Mutating a minibinder against a Naegleria rhodanese domain-containing protein

The target is a rhodanese domain-containing protein from Naegleria, possibly a single domain of it.

Target sequence: MFKFIEKSTLAQLITEQTDEARSYLLIDCREPHEFSSTELPHLPTALNIPLKCITSNFSELTSTQFLSQYGLEKPCHHDPIIIYCRSGARAQKAAQEMIDLGYENVYVYKGSANEWWGKV

Starting binder, 65 residues: LSEEDELSDEEKEYMIRMFMEDYEEDMKYAEEHPEKRREAEETLEWIRRNYREFFERYMREKRRQ

Folding the sequences together gives this model.
């Protein structure tokens, strides 16, 4: 079952993240045009993996293909994965898909981009 | 990680309202992007199933114009 995390927890993880060590994977499951938006920018450290691509990318890409495509190692099933979108709805569906694939530590940033940028 | 198992009632209401606003815009856009339409419809059904009371409340309020 996926869980929710708060803005303050995510902000601390982002602040503590270094180029040499990644302790989590942050997924923006919005569409590419939303990820590149200047109106509602993506969060720092996020990869864009649209909701429609979640199951295929985590079930079909090899670790080498995932690394080639995203520049980060494909997570193991116990690695922390945090998902957000605009308001949290798409992220919950994406998180359930990750759970269904066997990932054990899946979280939704419940406020998502809206909260992060002060739109709530 | 600090974590919670579910959203508050206020958080559920807000999330559904924002999702439905996005959904309505996506449907206007979907004439050129049919895979976007299917995904939006699947996400709507997921929300309806998992948040039925709050979704039905939103729909009643929307219809009142």
């Amino acid at each position: 079952m996926f869980k929710f995390i708060e803005k303050s927890t995510l902000a601390q993880l982002i602040t503590e993240q270094t180029d040499e060590a990644r302790s989590y994977l942050l997924i923006d499951c919005r569409e590419p045009h939303e990820f590149s938006s200047t109106e509602l920018p993506h969060l720092p450290t996020a990869l864009n993996i649209p909701l429609k691509c979640i199951t295929s990318n985590f079930s079909e890409l090899t670790s080498t293909q995932f690394l080639s495509q995203y520049g980060l190692e494909k997570p193991c099933h116990h690695d922390p994965i945090i998902i957000y979108c605009r308001s949290g709805a798409r992220a919950q569906k994406a998180a359930q898909e990750m759970i269904d694939l066997g990932y054990e530590n899946v979280y939704v940033y419940k406020g998502s981009a809206n909260e992060w940028w002060g739109k709530v | 990680l600090s974590e919670e198992d579910e959203l508050s009632d206020e958080e559920k209401e807000y999330m559904i309202r924002m999702f439905m606003e996005d959904y309505e815009e996506d449907m206007k856009y979907a004439e050129e992007h049919p895979e976007k339409r299917r995904e939006a419809e699947e996400t709507l059904e997921w929300i309806r199933r998992n948040y039925r009371e709050f979704f039905e409340r939103y729909m009643r309020e929307k219809r009142r114009q």

The site includes the target's strand residue F4, loop residues R86 and K110, and helical residues K52, A89, Q92 and K93. The binder meets it with two helices and their flanking loops. All structures and verdicts here come from computation, not from measurement. Each variant is compared with the parent, the best design so far, and mutations always refer to the binder.

1. What is the predicted verdict on E39→Q? Result: Strongly detrimental. In the parent, E39 of helix 2 rests against target L51 and K52, close to the like-charged target E31. Glutamine keeps the size but removes the charge, and the variant cannot be placed reliably. Attraction to the lysine may outweigh repulsion from the glutamate.

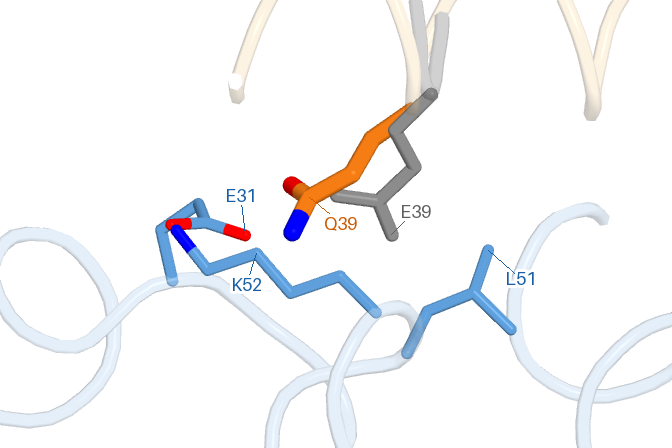
E39→Q overlaid on the parent's pose, with the old side chain gray, the new one orange and target E31, L51 and K52 blue. Each close-up shows one of several predicted models, with close polar atoms joined by dashes; only those that persist from model to model count as bonds in the text.

2. How is W46→N/Y51→H expected to affect binding? Result: Greatly reduced binding. W46 in binder helix 2 lies against target Q92 and K93, while binder loop residue Y51 touches and hydrogen-bonds to that same glutamine. The smaller replacements yield no dependable pose. Lost aromatic surface is a plausible cause, though the mutations are not separated here.

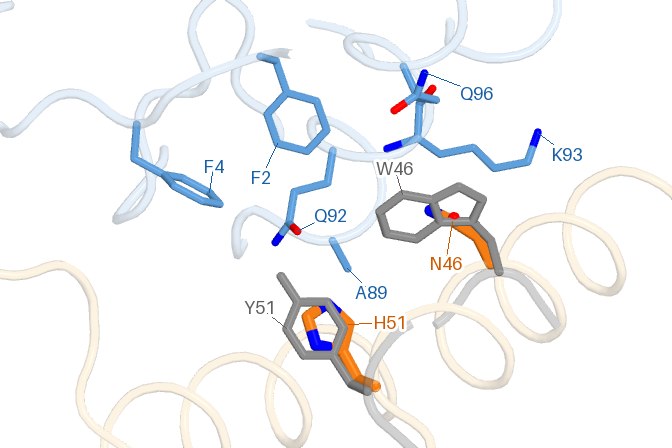
W46→N/Y51→H on the parent's pose, near target A89, Q92, K93 and Q96.

3. Does E42→D give better predicted affinity than the parent has? Result: No, about equal affinity. This helix 2 position only grazes target K93 with either acid, so side-chain length seems to matter little. The parent stays.

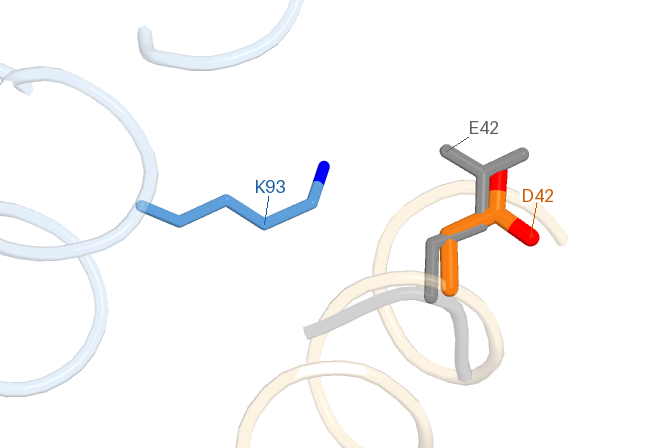
E42→D beside target K93.

4. What is the computed verdict on L1→A/D5→M/T43→S/I47→N? Result: Strongly detrimental. In the binder's opening loop, L1 has no stable contact and D5 only brushes target K3 and F4. In helix 2, T43 leans on target R90 and K93, and I47 covers target A89. The variant has no reliable placement, perhaps because it loses this helix packing, but no single mutation can be blamed.

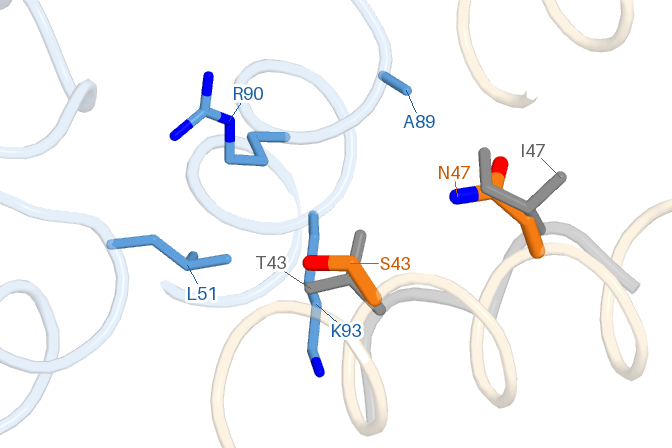
T43→S/I47→N with target L51, A89, R90 and K93.

5. What does D5→W do to modelled binding? Result: Reduced binding. The loop aspartate skims target K3 and F4, and tryptophan skims only the latter, so its large ring finds no real packing. These marginal contacts do not clearly explain the decline.

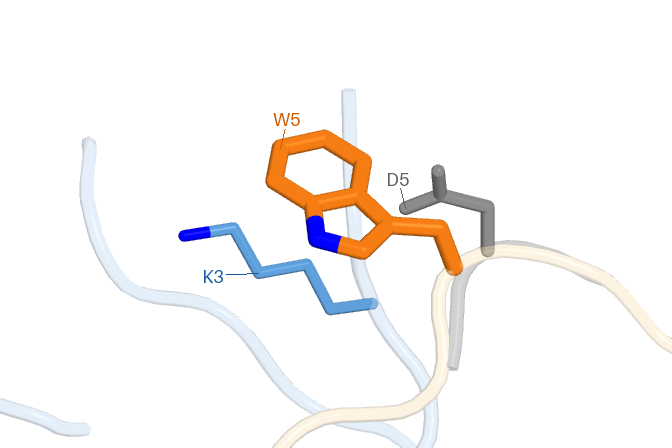
D5→W next to target K3.

6. Is Y14→F/K36→Y predicted to bind more tightly than the parent? Result: Yes, better affinity. Position 14 in helix 1 contacts target V120 with or without its hydroxyl. In helix 2, K36 hardly reaches target E31, whereas tyrosine lies against it. Binder E3 also gains a hydrogen bond to target Y107, binder M18 meets target V120, and binder D22 adds a backbone hydrogen bond to target R86. The new ring's broad surface may help, but either mutation could be responsible. This variant becomes the parent.

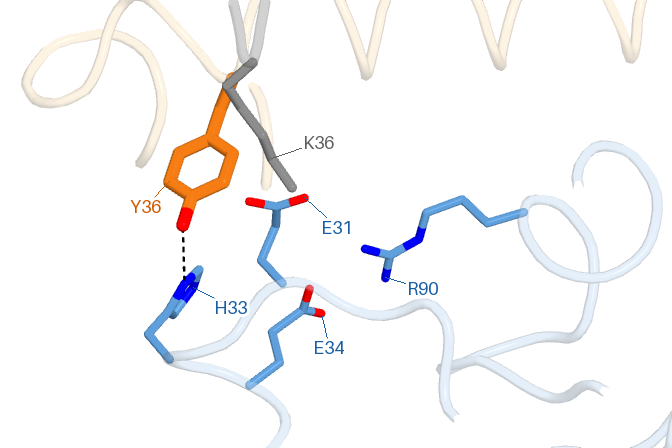
K36→Y among target E31, H33, E34 and R90.

7. How do the predictions judge S2→Y/W46→Q? Result: Strongly detrimental. Binder loop residue S2 only brushes target F4, I5, E6 and T9, while binder W46 rests on target Q92 and K93. No trustworthy pose emerges after the change. As in variant 2, removing the tryptophan is a suspect, with another mutation clouding the test.

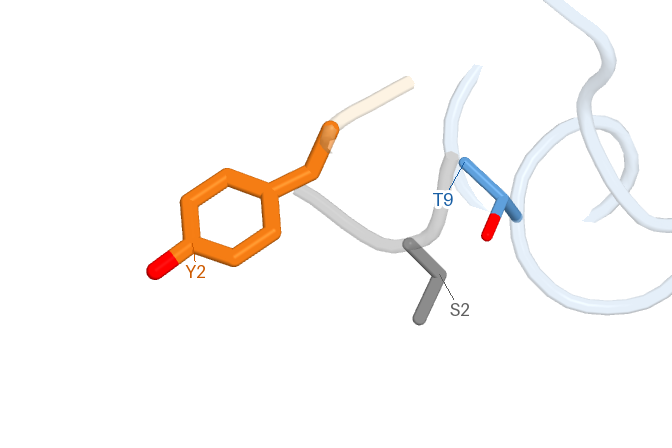
S2→Y on the parent's pose, near target T9.

8. What binding consequence is expected of S2→I/E11→D/Y36→I/E42→D? Result: Reduced binding. Binder I2 gains packing against target Y107, D11 in helix 1 keeps the salt bridge to target K110, and D42 remains peripheral. However, I36 loses the tyrosine's contact with target E31. Target R86 also loses its backbone hydrogen bond with binder D22 and salt bridge with binder D26, and binder Y29 leaves target H33. These losses probably outweigh the gain.

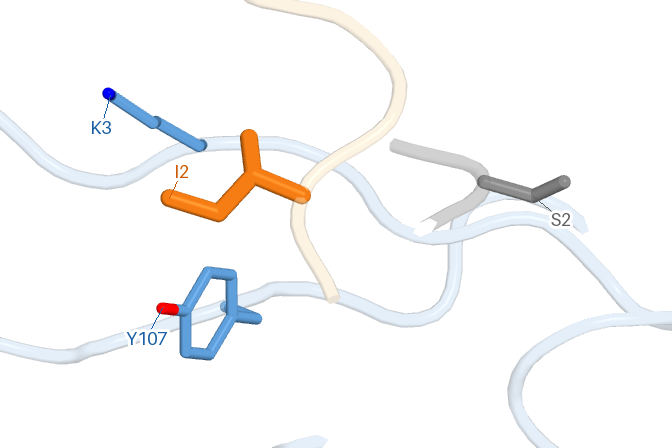
S2→I with target K3 and Y107, the parent overlaid on the variant's pose.

9. Does E3→M/E39→R improve on the parent's computed affinity? Result: No, far poorer affinity. In the opening loop, methionine still touches target K3 and Y107 but forfeits glutamate's salt bridge to the former and hydrogen bond to the latter. Binder R39 leaves target L51 and puts positive charge beside target K52. Some helix 1 contacts with target R86 and V120 also vanish. Either charge change could be costly next to a lysine.

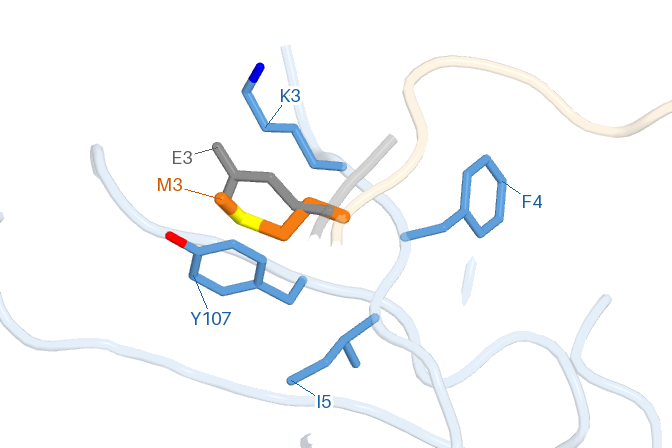
E3→M with target K3, F4, I5 and Y107.

10. What is the modelled verdict on S2→P/M18→Q/E25→I/E39→D? Result: Beneficial. Proline settles against target T9, which serine only brushed. In helix 1, Q18 trades packing against target V120 for a hydrogen bond to target N114, and I25 just reaches target R86 where E25 had no stable contact. Binder D39 leaves target L51 and nears target E31, but forms a salt bridge with target K52, suggesting that the shorter acid places its charge well. Binder D22 loses its backbone hydrogen bond to target R86. Credit cannot be divided, and all four mutations pass into the new parent.

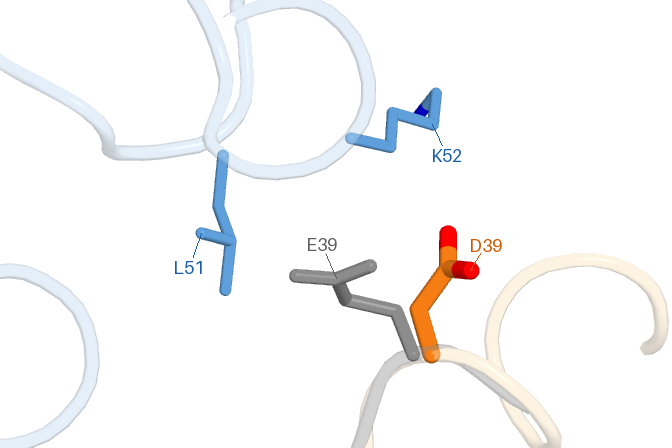
E39→D beside target L51 and K52.

11. How does predicted binding respond to W46→S? Result: Greatly reduced binding. The tryptophan spans target Q92 and K93, and with serine the binder has no convincing placement. This mutation isolates position 46 and agrees with variants 2 and 7: a smaller polar group apparently cannot replace a broad ring lying across those long side chains.

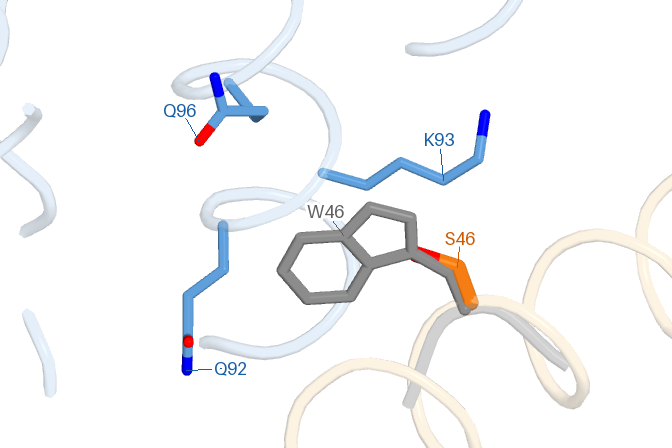
W46→S on the parent's pose, with target Q92, K93 and Q96.

12. Does I16→L raise expected affinity above the parent's? Result: Yes, better affinity. Neither side chain at this helix 1 position steadily touches the target, so the effect is presumably indirect. Binder L1 gains packing against target P80 and a backbone hydrogen bond to target Y107, and binder E4 settles against target F4. Meanwhile, binder E11 and T43 stop packing against target K110 and R90, respectively, and binder Q18 loses its hydrogen bond to target N114. The variant becomes the parent.

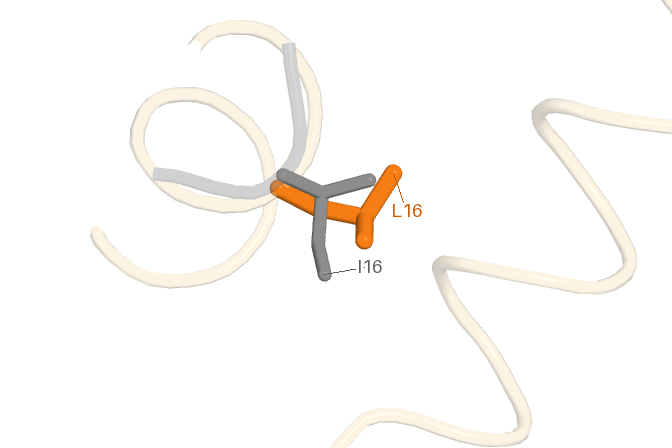
I16→L, with no target residue near enough to draw.

13. What verdict is predicted for E3→A/E11→R/I25→T/Y36→F? Result: Strongly detrimental. Alanine loses the salt bridge to target K3, threonine loosens the packing that I25 now makes with target R86, and phenylalanine lacks the hydroxyl for the parent's hydrogen bond to target R90. Binder R11 pairs with target E6 but faces a like charge in its position's former partner, target K110. The opening loop also sheds contacts, while helix 2 gains some. Several losses may add up.

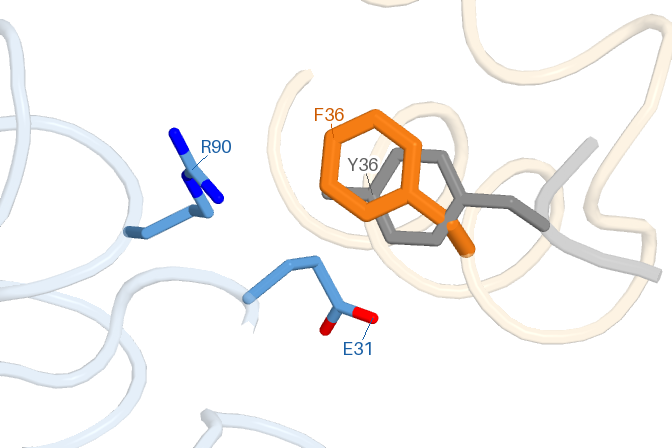
Y36→F with target E31 and R90.

14. What is the computed effect of P2→A/E4→R/D39→S/T43→D on binding? Result: Greatly reduced binding. Alanine loosens proline's contact with target T9, and serine gives up the salt bridge to target K52. Binder L1 loses its packing against target P80 and I82 and its backbone hydrogen bond to target Y107. Binder R4 turns repulsion from target E6 into a salt bridge, and binder D43 pairs with target K93, but these gains apparently cannot compensate.

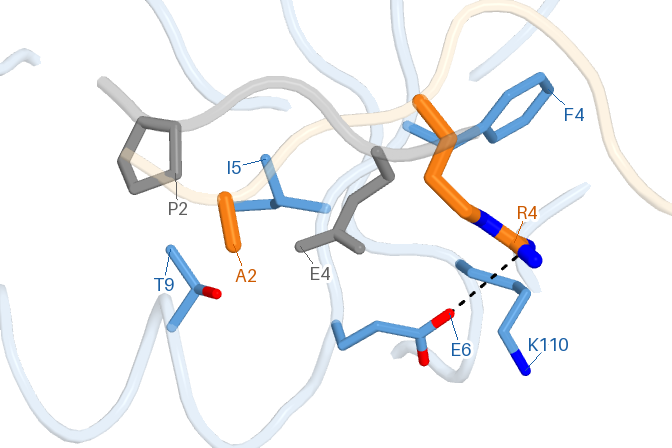
P2→A/E4→R near target F4, I5, E6 and T9.

15. Is E4→D/D22→E/Y29→N/I47→V modelled to have better affinity than the parent? Result: No, far poorer affinity. In the parent, E4 lies along target F4, I5 and E6, and I47 covers target A89. In binder helix 1, D22 forms a salt bridge with target R86 and a hydrogen bond with target S87, while Y29 touches and hydrogen-bonds to target H33. The variant cannot be positioned with confidence. Most of these swaps preserve chemistry, so reach may matter, though where is unresolved.

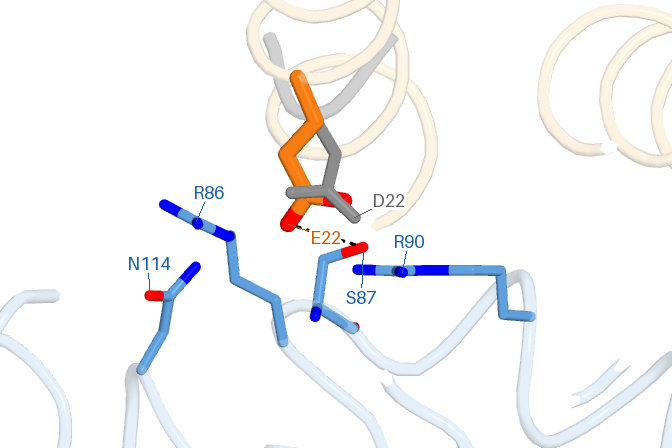
D22→E among target R86, S87, R90 and N114.

16. What is the expected verdict on E11→D? Result: Strongly detrimental. The shorter acid keeps the salt bridge to target K110 and no longer crowds target E6. Elsewhere, binder L1 loses its backbone hydrogen bond to target Y107, while binder T43 gains packing against target A89 and R90. The binder may shift to hold the bridge, but the contacts do not fully explain so large a drop.

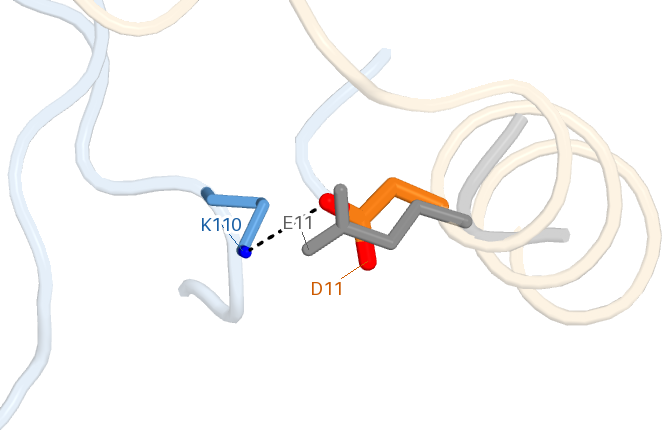
E11→D beside target K110.

17. What happens to predicted binding with Y51→S? Result: Greatly reduced binding. The tyrosine, just past helix 2, lies against target Q92 and hydrogen-bonds to it. Serine makes no lasting contact, and the binder adopts a different pose. A hydroxyl seems insufficient without the ring's reach and surface.

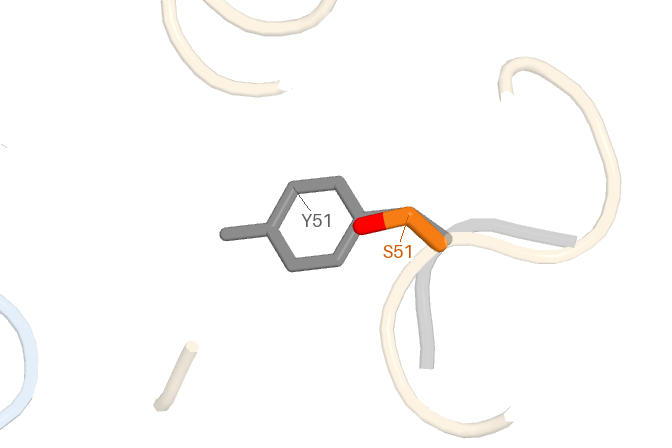
Y51→S, with the parent overlaid on the variant's pose and no target residue near enough to draw.

The best design is variant 12, which carries S2→P/Y14→F/I16→L/M18→Q/E25→I/K36→Y/E39→D. It is predicted to bind far better than the start, with a confidently modelled interface.

Final sequence: LPEEDELSDEEKEFMLRQFMEDYEIDMKYAEEHPEYRRDAEETLEWIRRNYREFFERYMREKRRQ

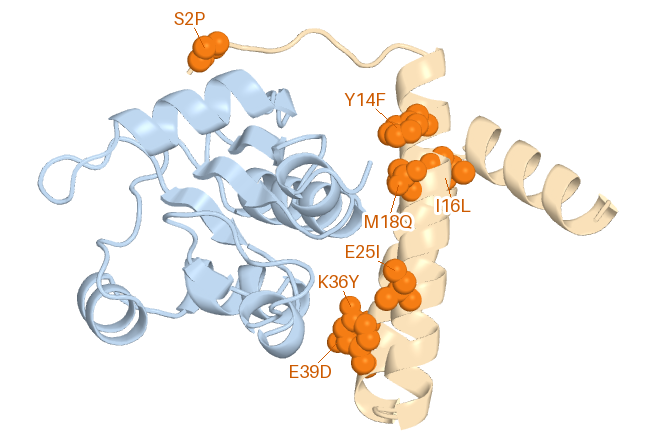
The final complex, with the target pale blue, the binder pale orange and side chains that differ from the start as orange spheres.

The predictions favor large aromatics at binder positions 46 and 51: tryptophan across target Q92 and K93, and tyrosine bonded to target Q92. They also favor an acid at 39 beside target K52, and glutamate over aspartate at 11 facing target K110. Single mutations support each of these, along with leucine over isoleucine at 16, away from the interface.

Other preferences rest on grouped mutations and modelled contacts. In the opening loop, they are leucine at 1 against target L13, P80, I82 and Y107, proline at 2 on target T9, and glutamate at 3 for target K3. In the helices, they are aspartate at 22 for target R86, hydrophobic residues at 19 and 47 over target A89, and tyrosines at 29 and 36 for target H33 and R90, respectively. The predictions disfavor small polar residues at 46 or 51, a neutral or positive residue at 39, and new salt bridges gained at the expense of established contacts.